# Reading a minibinder interface through its mutations

A phenylalanine, the middle one of three in a row, marks a helix at the binding site of our target, a Chloroflexota protein of the polyketide cyclase / dehydrase and lipid transport family. The binder is an 89-residue minibinder with four helices and a loop for a tail.

Target sequence, possibly a single domain: MWTAEHTIVTDVSKEAIWKVWKDIENWKQWDEGLEWCRFNGEFKTGVSYTLKPKGGSEVQSTISECEPLKKFSDVTKLPLAKLEFVHELNEEKDGLHVTHRVVISGLLSFFFAQVIGKDTARNFPKTISNLIRVAKESK

Starting binder: MNEYIKEILKLLQKNPKLKKLFEKVLKKVKKKFGPEDFDKFLKTLNKYFKKIKEADKDDDDDSDEIILFIIIALQDGAENPAAKYGIRR

Predicted starting complex, target first:
């Protein structure tokens, strides 16, 4: 199992962040690697959505955990591996802690950590900063 | 030759088709790594192949089938751009 994460502290409310995370069809506003997102269901555990990365094929991901205003996770199948994104909100004395985490598990997790995980984690600071900006602009 | 490659090729010596496929796939996989990370990858892969072979007490085709699935998965991952798997959320 391989994992990496990044946390940014903000004065933005958890409700504002949650609204942006929940709005899957507009994720390209803060995730510059996405061409489009398609989502027709409720934002809850077990529901799937489709992503089109720039330069790639469509990817289906499934919400694996959903605690409103606190946490949601999604999973994507890889060859002999699993790709999970975890999103957490924690209210602390210094502000709202917004965390994105990538978890790669399975037989080939060490391989996919090299080809996917490290680049994903390196972009978390920019991705989370953009997320916070979008949340501020949308109130 | 890298010591882990030598050990892996020895594990595959009774299966020339699998050995040839591994060598072909390894060239593509190597392009995905820097030199230090490729050595760490080879170390990890060798550890798994040894465990798979050790679990096969009869040294039959069952362990080679598992190794084949691993090599095919590596080929797929090396040939597909990282963007295909939605790496930026």
């Amino acid at each position: 199992m391989w994992t990496a994460e990044h946390t940014i502290v903000t004065d933005v409310s958890k409700e504002a962040i949650w609204k942006v995370w929940k709005d899957i069809e507009n994720w390209k506003q803060w995730d510059e690697g996405l061409e489009w997102c398609r989502f027709n269901g409720e934002f809850k555990t077990g529901v799937s959505y489709t992503l089109k990365p720039k330069g790639g094929s469509e990817v289906q991901s499934t919400i694996s955990e959903c605690e409103p205003l606190k946490k949601f996770s999604d999973v994507t199948k890889l060859p002999l591996a699993k790709l999970e994104f975890v999103h957490e909100l924690n209210e602390e004395k210094d502000g709202l802690h917004v965390t994105h985490r990538v978890v790669i598990s399975g037989l080939l997790s060490f391989f996919f950590a090299q080809v996917i995980g490290k680049d994903t984690a390196r972009n978390f600071p920019k991705t989370i900063s953009n997320l916070i900006r979008v949340a501020k602009e949308s109130k | 030759m890298n010591e882990y490659i030598k050990e892996i090729l020895k594990l595959l010596q009774k299966n020339p088709k699998l050995k040839k496929l591994f060598e072909k796939v390894l060239k593509k996989v190597k392009k995905k790594f820097g030199p230090e990370d490729f050595d760490k990858f080879l170390k990890t892969l060798n550890k798994y192949f040894k465990k798979i072979k050790e679990a096969d007490k009869d040294d039959d085709d069952d362990s080679d089938e598992i190794i084949l699935f691993i090599i095919i998965a590596l080929q797929d991952g090396a040939e597909n751009p990282a963007a295909k798997y939605g790496i930026r959320r």

Every structure and binding outcome here comes from prediction rather than experiment. Mutations are always in the binder, and each mutant is made from and compared with the parent, the best design so far.

## 1. F41H+Y48L+G77L+A82I

What happens if F41H+Y48L+G77L+A82I replaces two aromatics on helix 3 and enlarges two small residues farther along?

Result: Predicted binding is far weaker. In the parent, binder F41 rests against target F110 and F111, and binder Y48 against F110. Disturbing this aromatic cluster may be costly, but the mutant cannot be placed reliably, and no single mutation can be blamed.

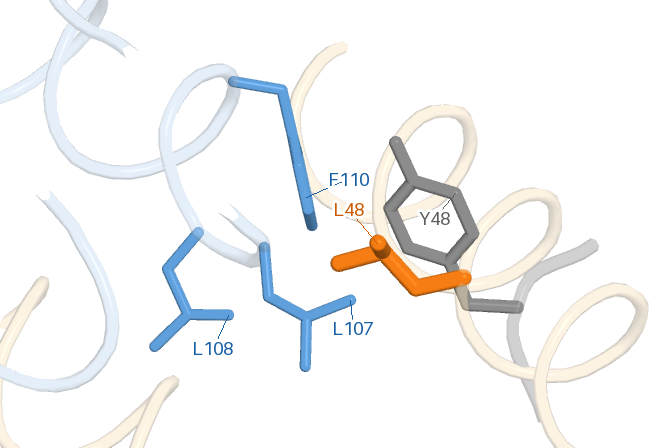
Y48L overlaid on the parent's pose, with the old side chain gray, the new one orange, and target L107, L108 and F110 blue. Throughout, dashed lines are the polar contacts of just the one model drawn; a bond that most other predictions lack is treated as absent in the text.

## 2. A78L

What does a larger hydrophobic side chain, A78L, do on helix 4?

Result: Predicted affinity rises sharply, and this mutant becomes the parent. Alanine only grazes target F111, whereas leucine packs against it, probably burying more of the ring. The binder also shifts, and its Y48 gains a hydrogen bond to the backbone of target L107.

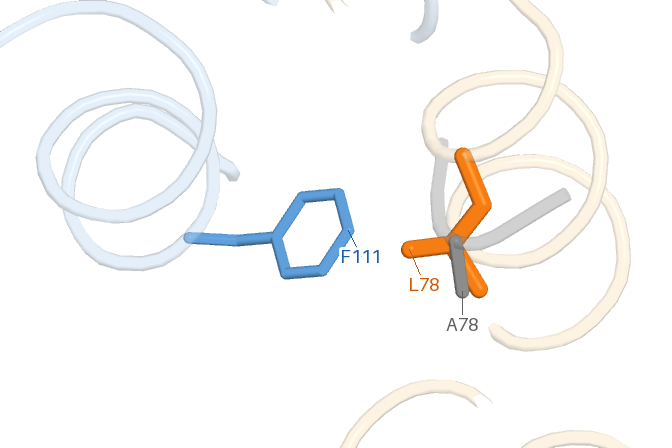
A78L beside target F111.

## 3. L78H

Can an imidazole ring serve at the same position, through L78H?

Result: Predicted affinity falls steeply. Leucine's packing against target F111 gives way to a complex with no dependable pose. Taken together, the variants suggest that this position needs both reach and nonpolar character, so L78 stays.

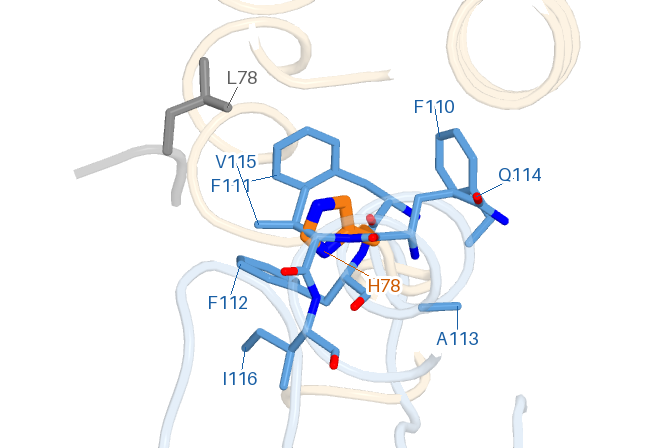
L78H overlaid on the parent's pose, with target residues F110 through I116.

## 4. F41Y+L45E+Y85F+R88Q

How does F41Y+L45E+Y85F+R88Q, split between helix 3 and the tail, fare?

Result: Much weaker binding is predicted, with no trustworthy pose. In the parent, binder F41 meets target F110 and F111, while binder L45 brushes F110. A hydroxyl and a charge may suit those rings poorly, though the tail mutations also alter residues that hydrogen-bond to target G55 and T127.

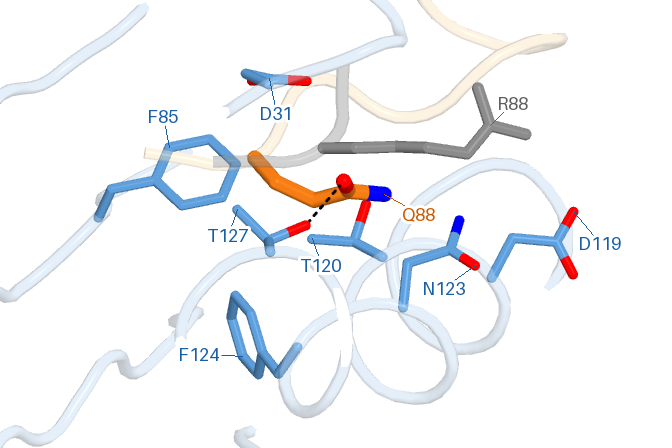
R88Q among target residues including D31, T120, N123 and T127.

## 5. S63L

Does S63L matter, at a helix 4 position with no lasting target contact?

Result: Predicted binding is much weaker. Leucine makes no lasting contact either, yet the pose moves and binder D37 loses its salt bridge to target K118. The contacts at position 63 do not explain why.

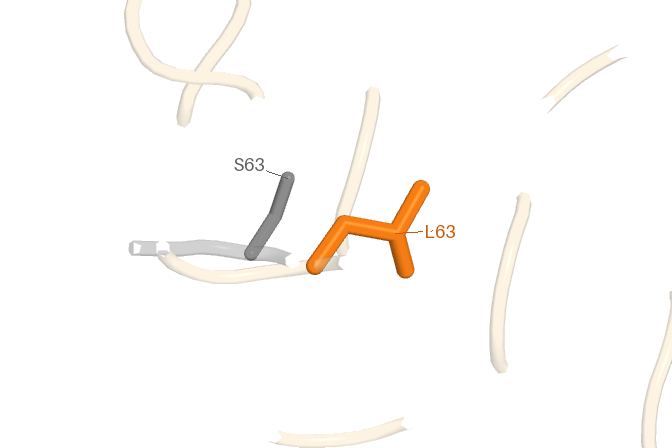
S63L, with the parent overlaid on the new pose and no target residue near enough to draw.

## 6. T44K

What follows when T44K puts a positive charge on helix 3?

Result: Predicted affinity falls. Lysine lies against target F110 as threonine does, but the binder shifts, losing its V29 contact with target F111 and its Y48 hydrogen bond. A charge may be awkward beside this aromatic surface.

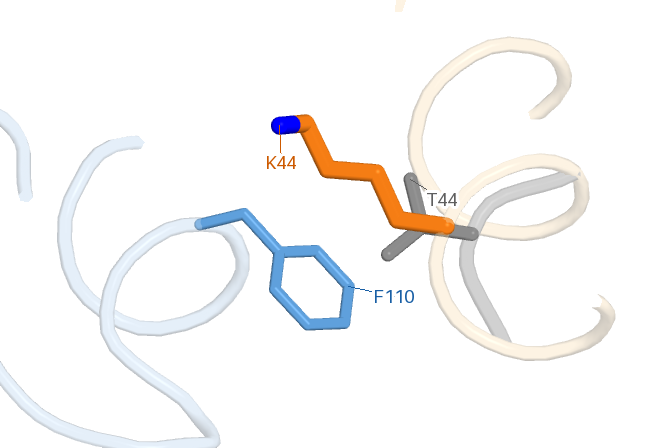
T44K beside target F110.

## 7. A82K

And what of a lysine in the tail, A82K?

Result: Binding is predicted to be weaker. Alanine skims a hydrophobic patch of target V59, L78, L83 and I116. Lysine instead forms a salt bridge with target D119, in a shifted pose that separates binder V29 from target F111. The new charge pair apparently does not repay the rearrangement.

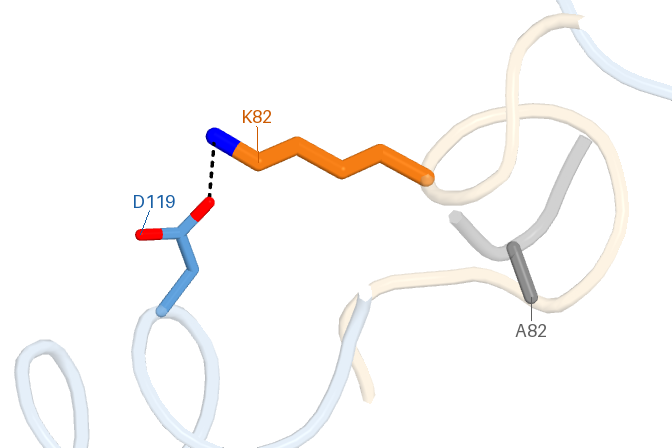
A82K and target D119, with the parent overlaid on the new pose.

## 8. A73M+N80M+P81V+R88N

What does A73M+N80M+P81V+R88N do across helix 4 and the tail?

Result: Predicted affinity is essentially unchanged, and the parent stays. The methionines pack along target L78 to L80, while binder position 81 trades target S57 and V59 for V115 and I116. Binder N88 hydrogen-bonds to target N123 in place of T127. Other tail contacts disappear, so gains and losses may cancel.

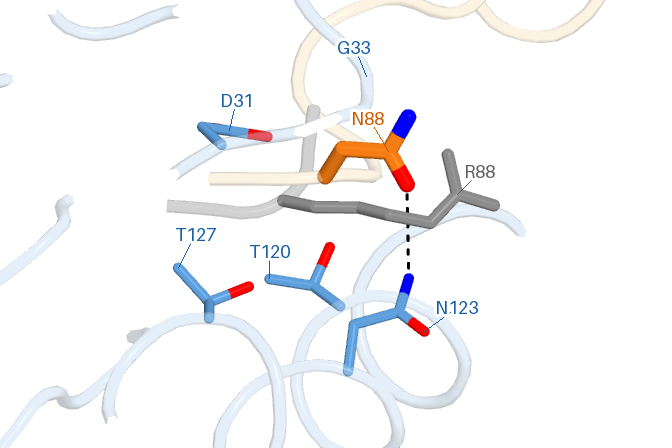
R88N with target D31, G33, T120, N123 and T127.

## 9. A73I

How does a branched side chain, A73I, sit on helix 4?

Result: Predicted affinity drops. Alanine touches target L80, and isoleucine adds P79, L108 and F112. However, binder V29, F33 and Y48 lose packing against target F111, V115 and F110, respectively. Since methionine is tolerated in mutant 8, albeit with other mutations, the trouble may be branching near the backbone more than size.

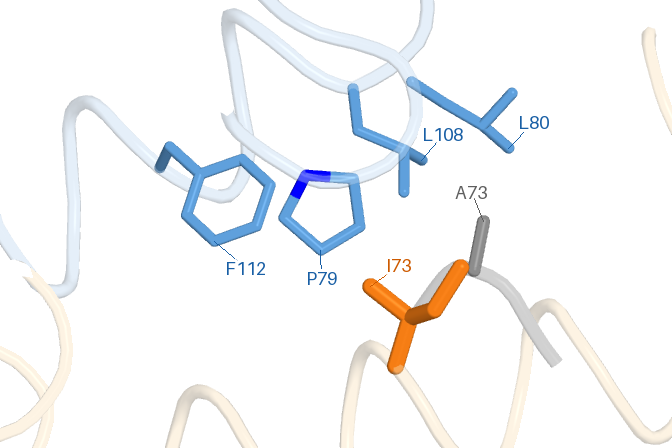
A73I with target P79, L80, L108 and F112.

## 10. T44I+Y85G+I87S+R89N

What if T44I+Y85G+I87S+R89N makes helix 3 more hydrophobic and shrinks three tail residues?

Result: Predicted binding is stronger, and all four mutations join A78L in the new parent. Binder I44 keeps the contact with target F110, now with a wholly nonpolar side chain. Binder G85 and S87 give up the packing of their larger predecessors and form backbone-to-backbone hydrogen bonds with target K54 and G33, respectively.

Binder N89 loses arginine's salt bridge to target D74, but stays against target W27 and W30 and gains hydrogen bonding to H87. Smaller side chains may let the tail's backbone settle closer, although no mutation can be credited individually.

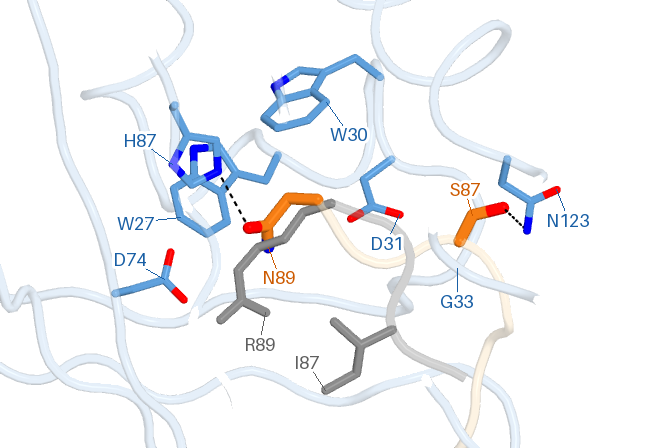
R89N and I87S with target W27, W30, D31, G33, D74, H87 and N123.

## 11. F22M+Y48K+A82K+K84Y

What comes of redistributing aromatics and lysines with F22M+Y48K+A82K+K84Y?

Result: Predicted affinity falls a long way. Binder K48 loses tyrosine's hold on target L107 and F110. In the tail, K82 lies against target G55, and binder position 84 leaves target G55 and G56 for L78 and P79. Binder position 22 stays off the interface, and the blame cannot be divided from this mutant alone.

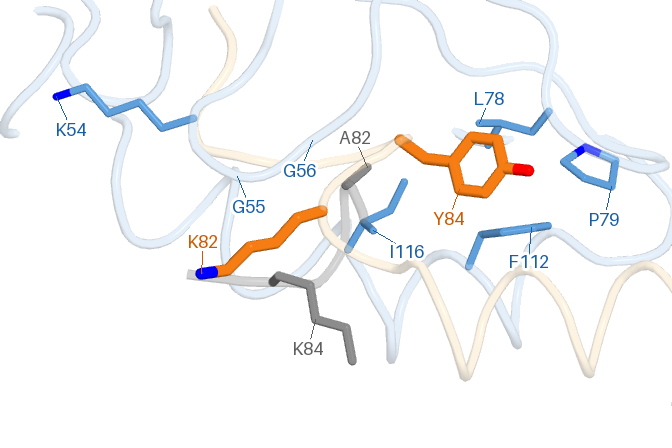
K84Y and A82K near target G55, G56, L78 and P79, with the parent overlaid on the new pose.

## 12. A82K

How does A82K behave alone in the remodelled tail?

Result: Far weaker binding is predicted. Lysine now presses on target V59 and L78, which alanine only skims, and forms no salt bridge. Binder Y48 also loses its packing on target F110. Setbacks in two different parents suggest that a long, charged side chain does not suit position 82.

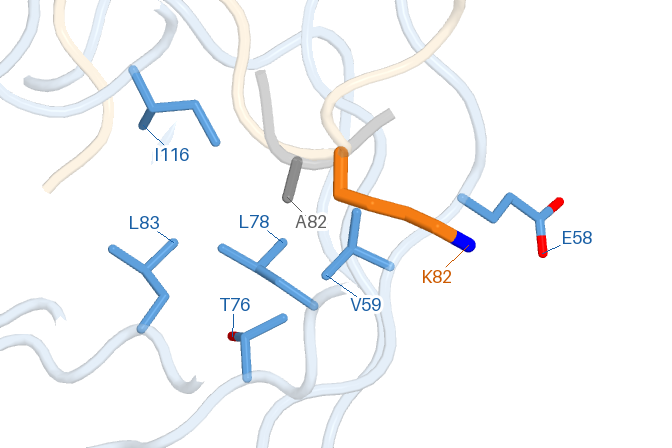
A82K with target E58, V59, T76, L78, L83 and I116.

## 13. K84Y

What does K84Y do by itself?

Result: There is a large fall in predicted affinity. Lysine lies along target G55 and G56, whereas tyrosine moves to target L78, P79 and F112. The pose shifts, and binder Y48 loses its hydrogen bond and its packing on target F110. The ring may draw the tail toward a hydrophobic patch at the expense of other contacts.

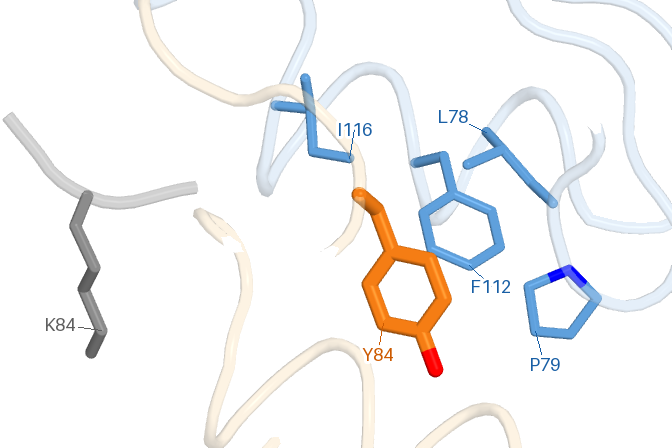
K84Y near target L78, P79, F112 and I116, with the parent overlaid on the new pose.

## 14. E3P

Does a proline in helix 1, E3P, make a difference?

Result: Predicted binding holds about steady, and the parent is retained. Neither residue keeps contact with the target. Proline is often tolerated in a helix's first turn, which may be why it matters so little here.

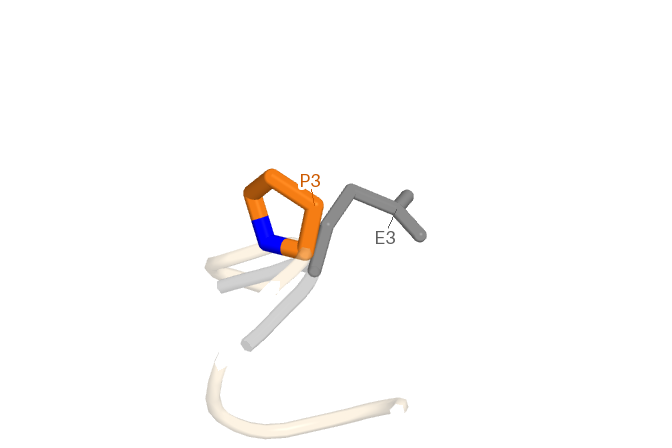
E3P, with no target residue near enough to draw.

## 15. A83N

What happens when A83N adds an amide to the tail?

Result: Predicted binding weakens. Both side chains touch target I116, but an isoleucine side chain offers asparagine no hydrogen-bonding partner, a plausible mismatch. Elsewhere, binder K32 parts from target V115, and binder Y48 from target F110.

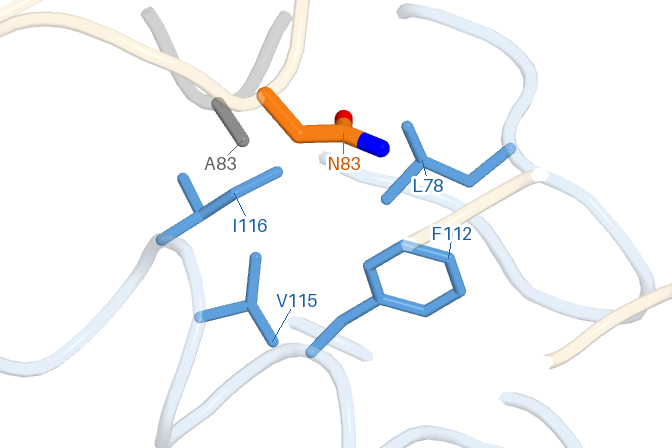
A83N with target L78, F112, V115 and I116.

## 16. V29I+F33R+Y48T+A83L

How does the interface respond to V29I+F33R+Y48T+A83L?

Result: Predicted affinity is far lower, and no reliable pose emerges. In the parent, binder V29 and F33 meet target F111, binder Y48 covers target L107 and F110, and binder A83 touches target I116. Losing two aromatic rings is a likely cause, but the other mutations cannot be cleared.

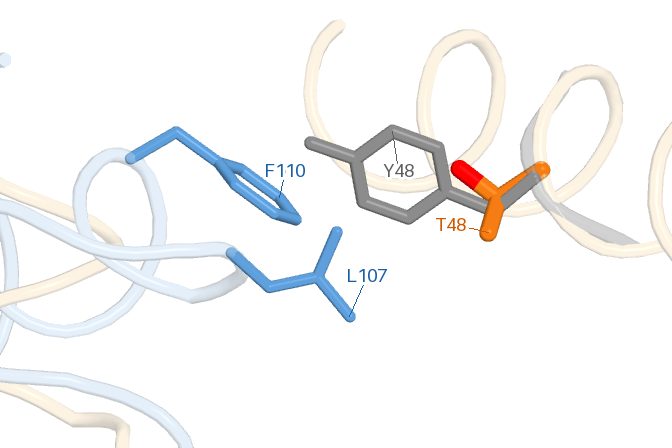
Y48T overlaid on the parent's pose, with target L107 and F110.

## 17. L74M

Is one hydrophobic residue equivalent to another in L74M, on helix 4?

Result: Predicted affinity declines. Methionine keeps leucine's contacts with target L108 and F111, yet binder Y48 loses its hydrogen bond and its packing on target F110. The less flexible leucine may hold this region in better alignment.

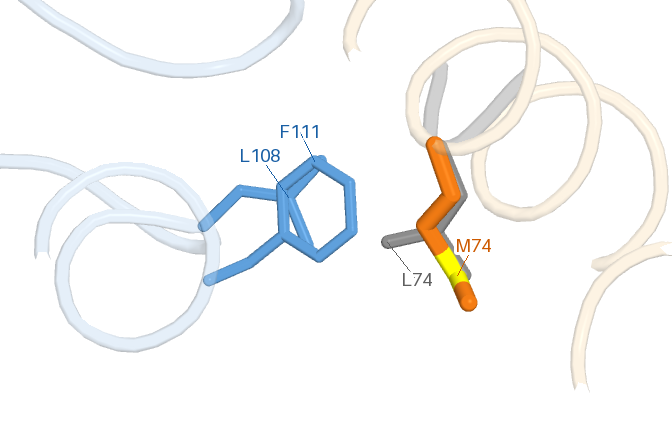
L74M with target L108 and F111.

## 18. K32V+F33T+D37S+G85W

What if K32V+F33T+D37S+G85W trims the junction of helices 2 and 3 and adds bulk to the tail?

Result: Predicted binding becomes far weaker. Binder V32 still touches target V115, but binder T33 loses phenylalanine's packing on target F111, Q114 and V115. Binder S37 hydrogen-bonds to target Q114 but lacks the salt bridge to K118. Binder W85 rests on target P53, while the tail's backbone bonds to target K54, N123 and G33 vanish. Either region could account for the loss.

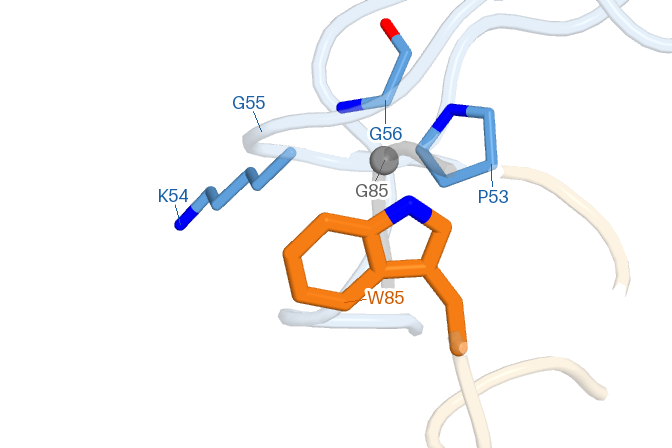
G85W near target P53, K54, G55 and G56, with the parent overlaid on the new pose.

## What this target wants

The best design is mutant 10, which carries T44I+A78L+Y85G+I87S+R89N relative to the start. Its predicted binding is far stronger than the starting binder's, and its interface is modelled with confidence.

Final binder: MNEYIKEILKLLQKNPKLKKLFEKVLKKVKKKFGPEDFDKFLKILNKYFKKIKEADKDDDDDSDEIILFIIIALQDGLENPAAKGGSRN

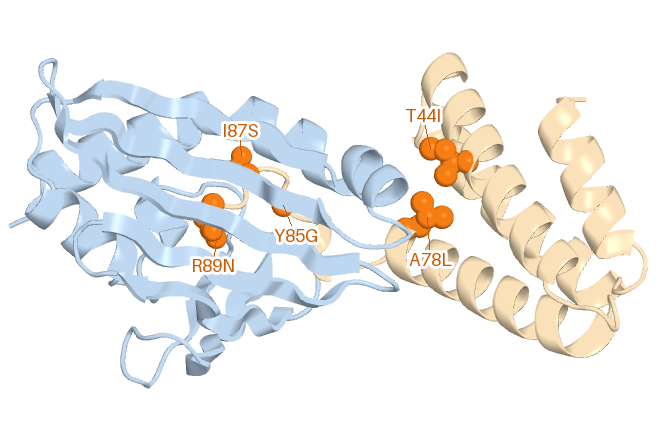
The whole final complex, with the target pale blue, the binder pale orange and side chains that differ from the start as orange spheres.

The predictions favor a hydrophobic cradle around target F110 and F111. Binder V29, F33, F41, L74 and L78 surround target F111, and leucine at 78 is the one gain traced to a single mutation. Binder F41, I44 and Y48 cover target F110, with the tyrosine also hydrogen-bonding to the backbone of target L107. At the edge, binder D37 pairs with target K118.

In the binder's tail, the predictions favor alanine at 82 and 83 and lysine over tyrosine at 84. They also favor a compact, hydrogen-bonding set of G85, S87 and N89, although these are tested only together and alongside I44.

They weigh against histidine at binder position 78, lysine at 44 or 82, asparagine at 83, isoleucine at 73, methionine at 74 and leucine at 63. Every combination that replaces binder F33, F41 or Y48 also fares much worse. Extra contacts at one position are not enough, since the favored designs add them while preserving the fit around the target's phenylalanines.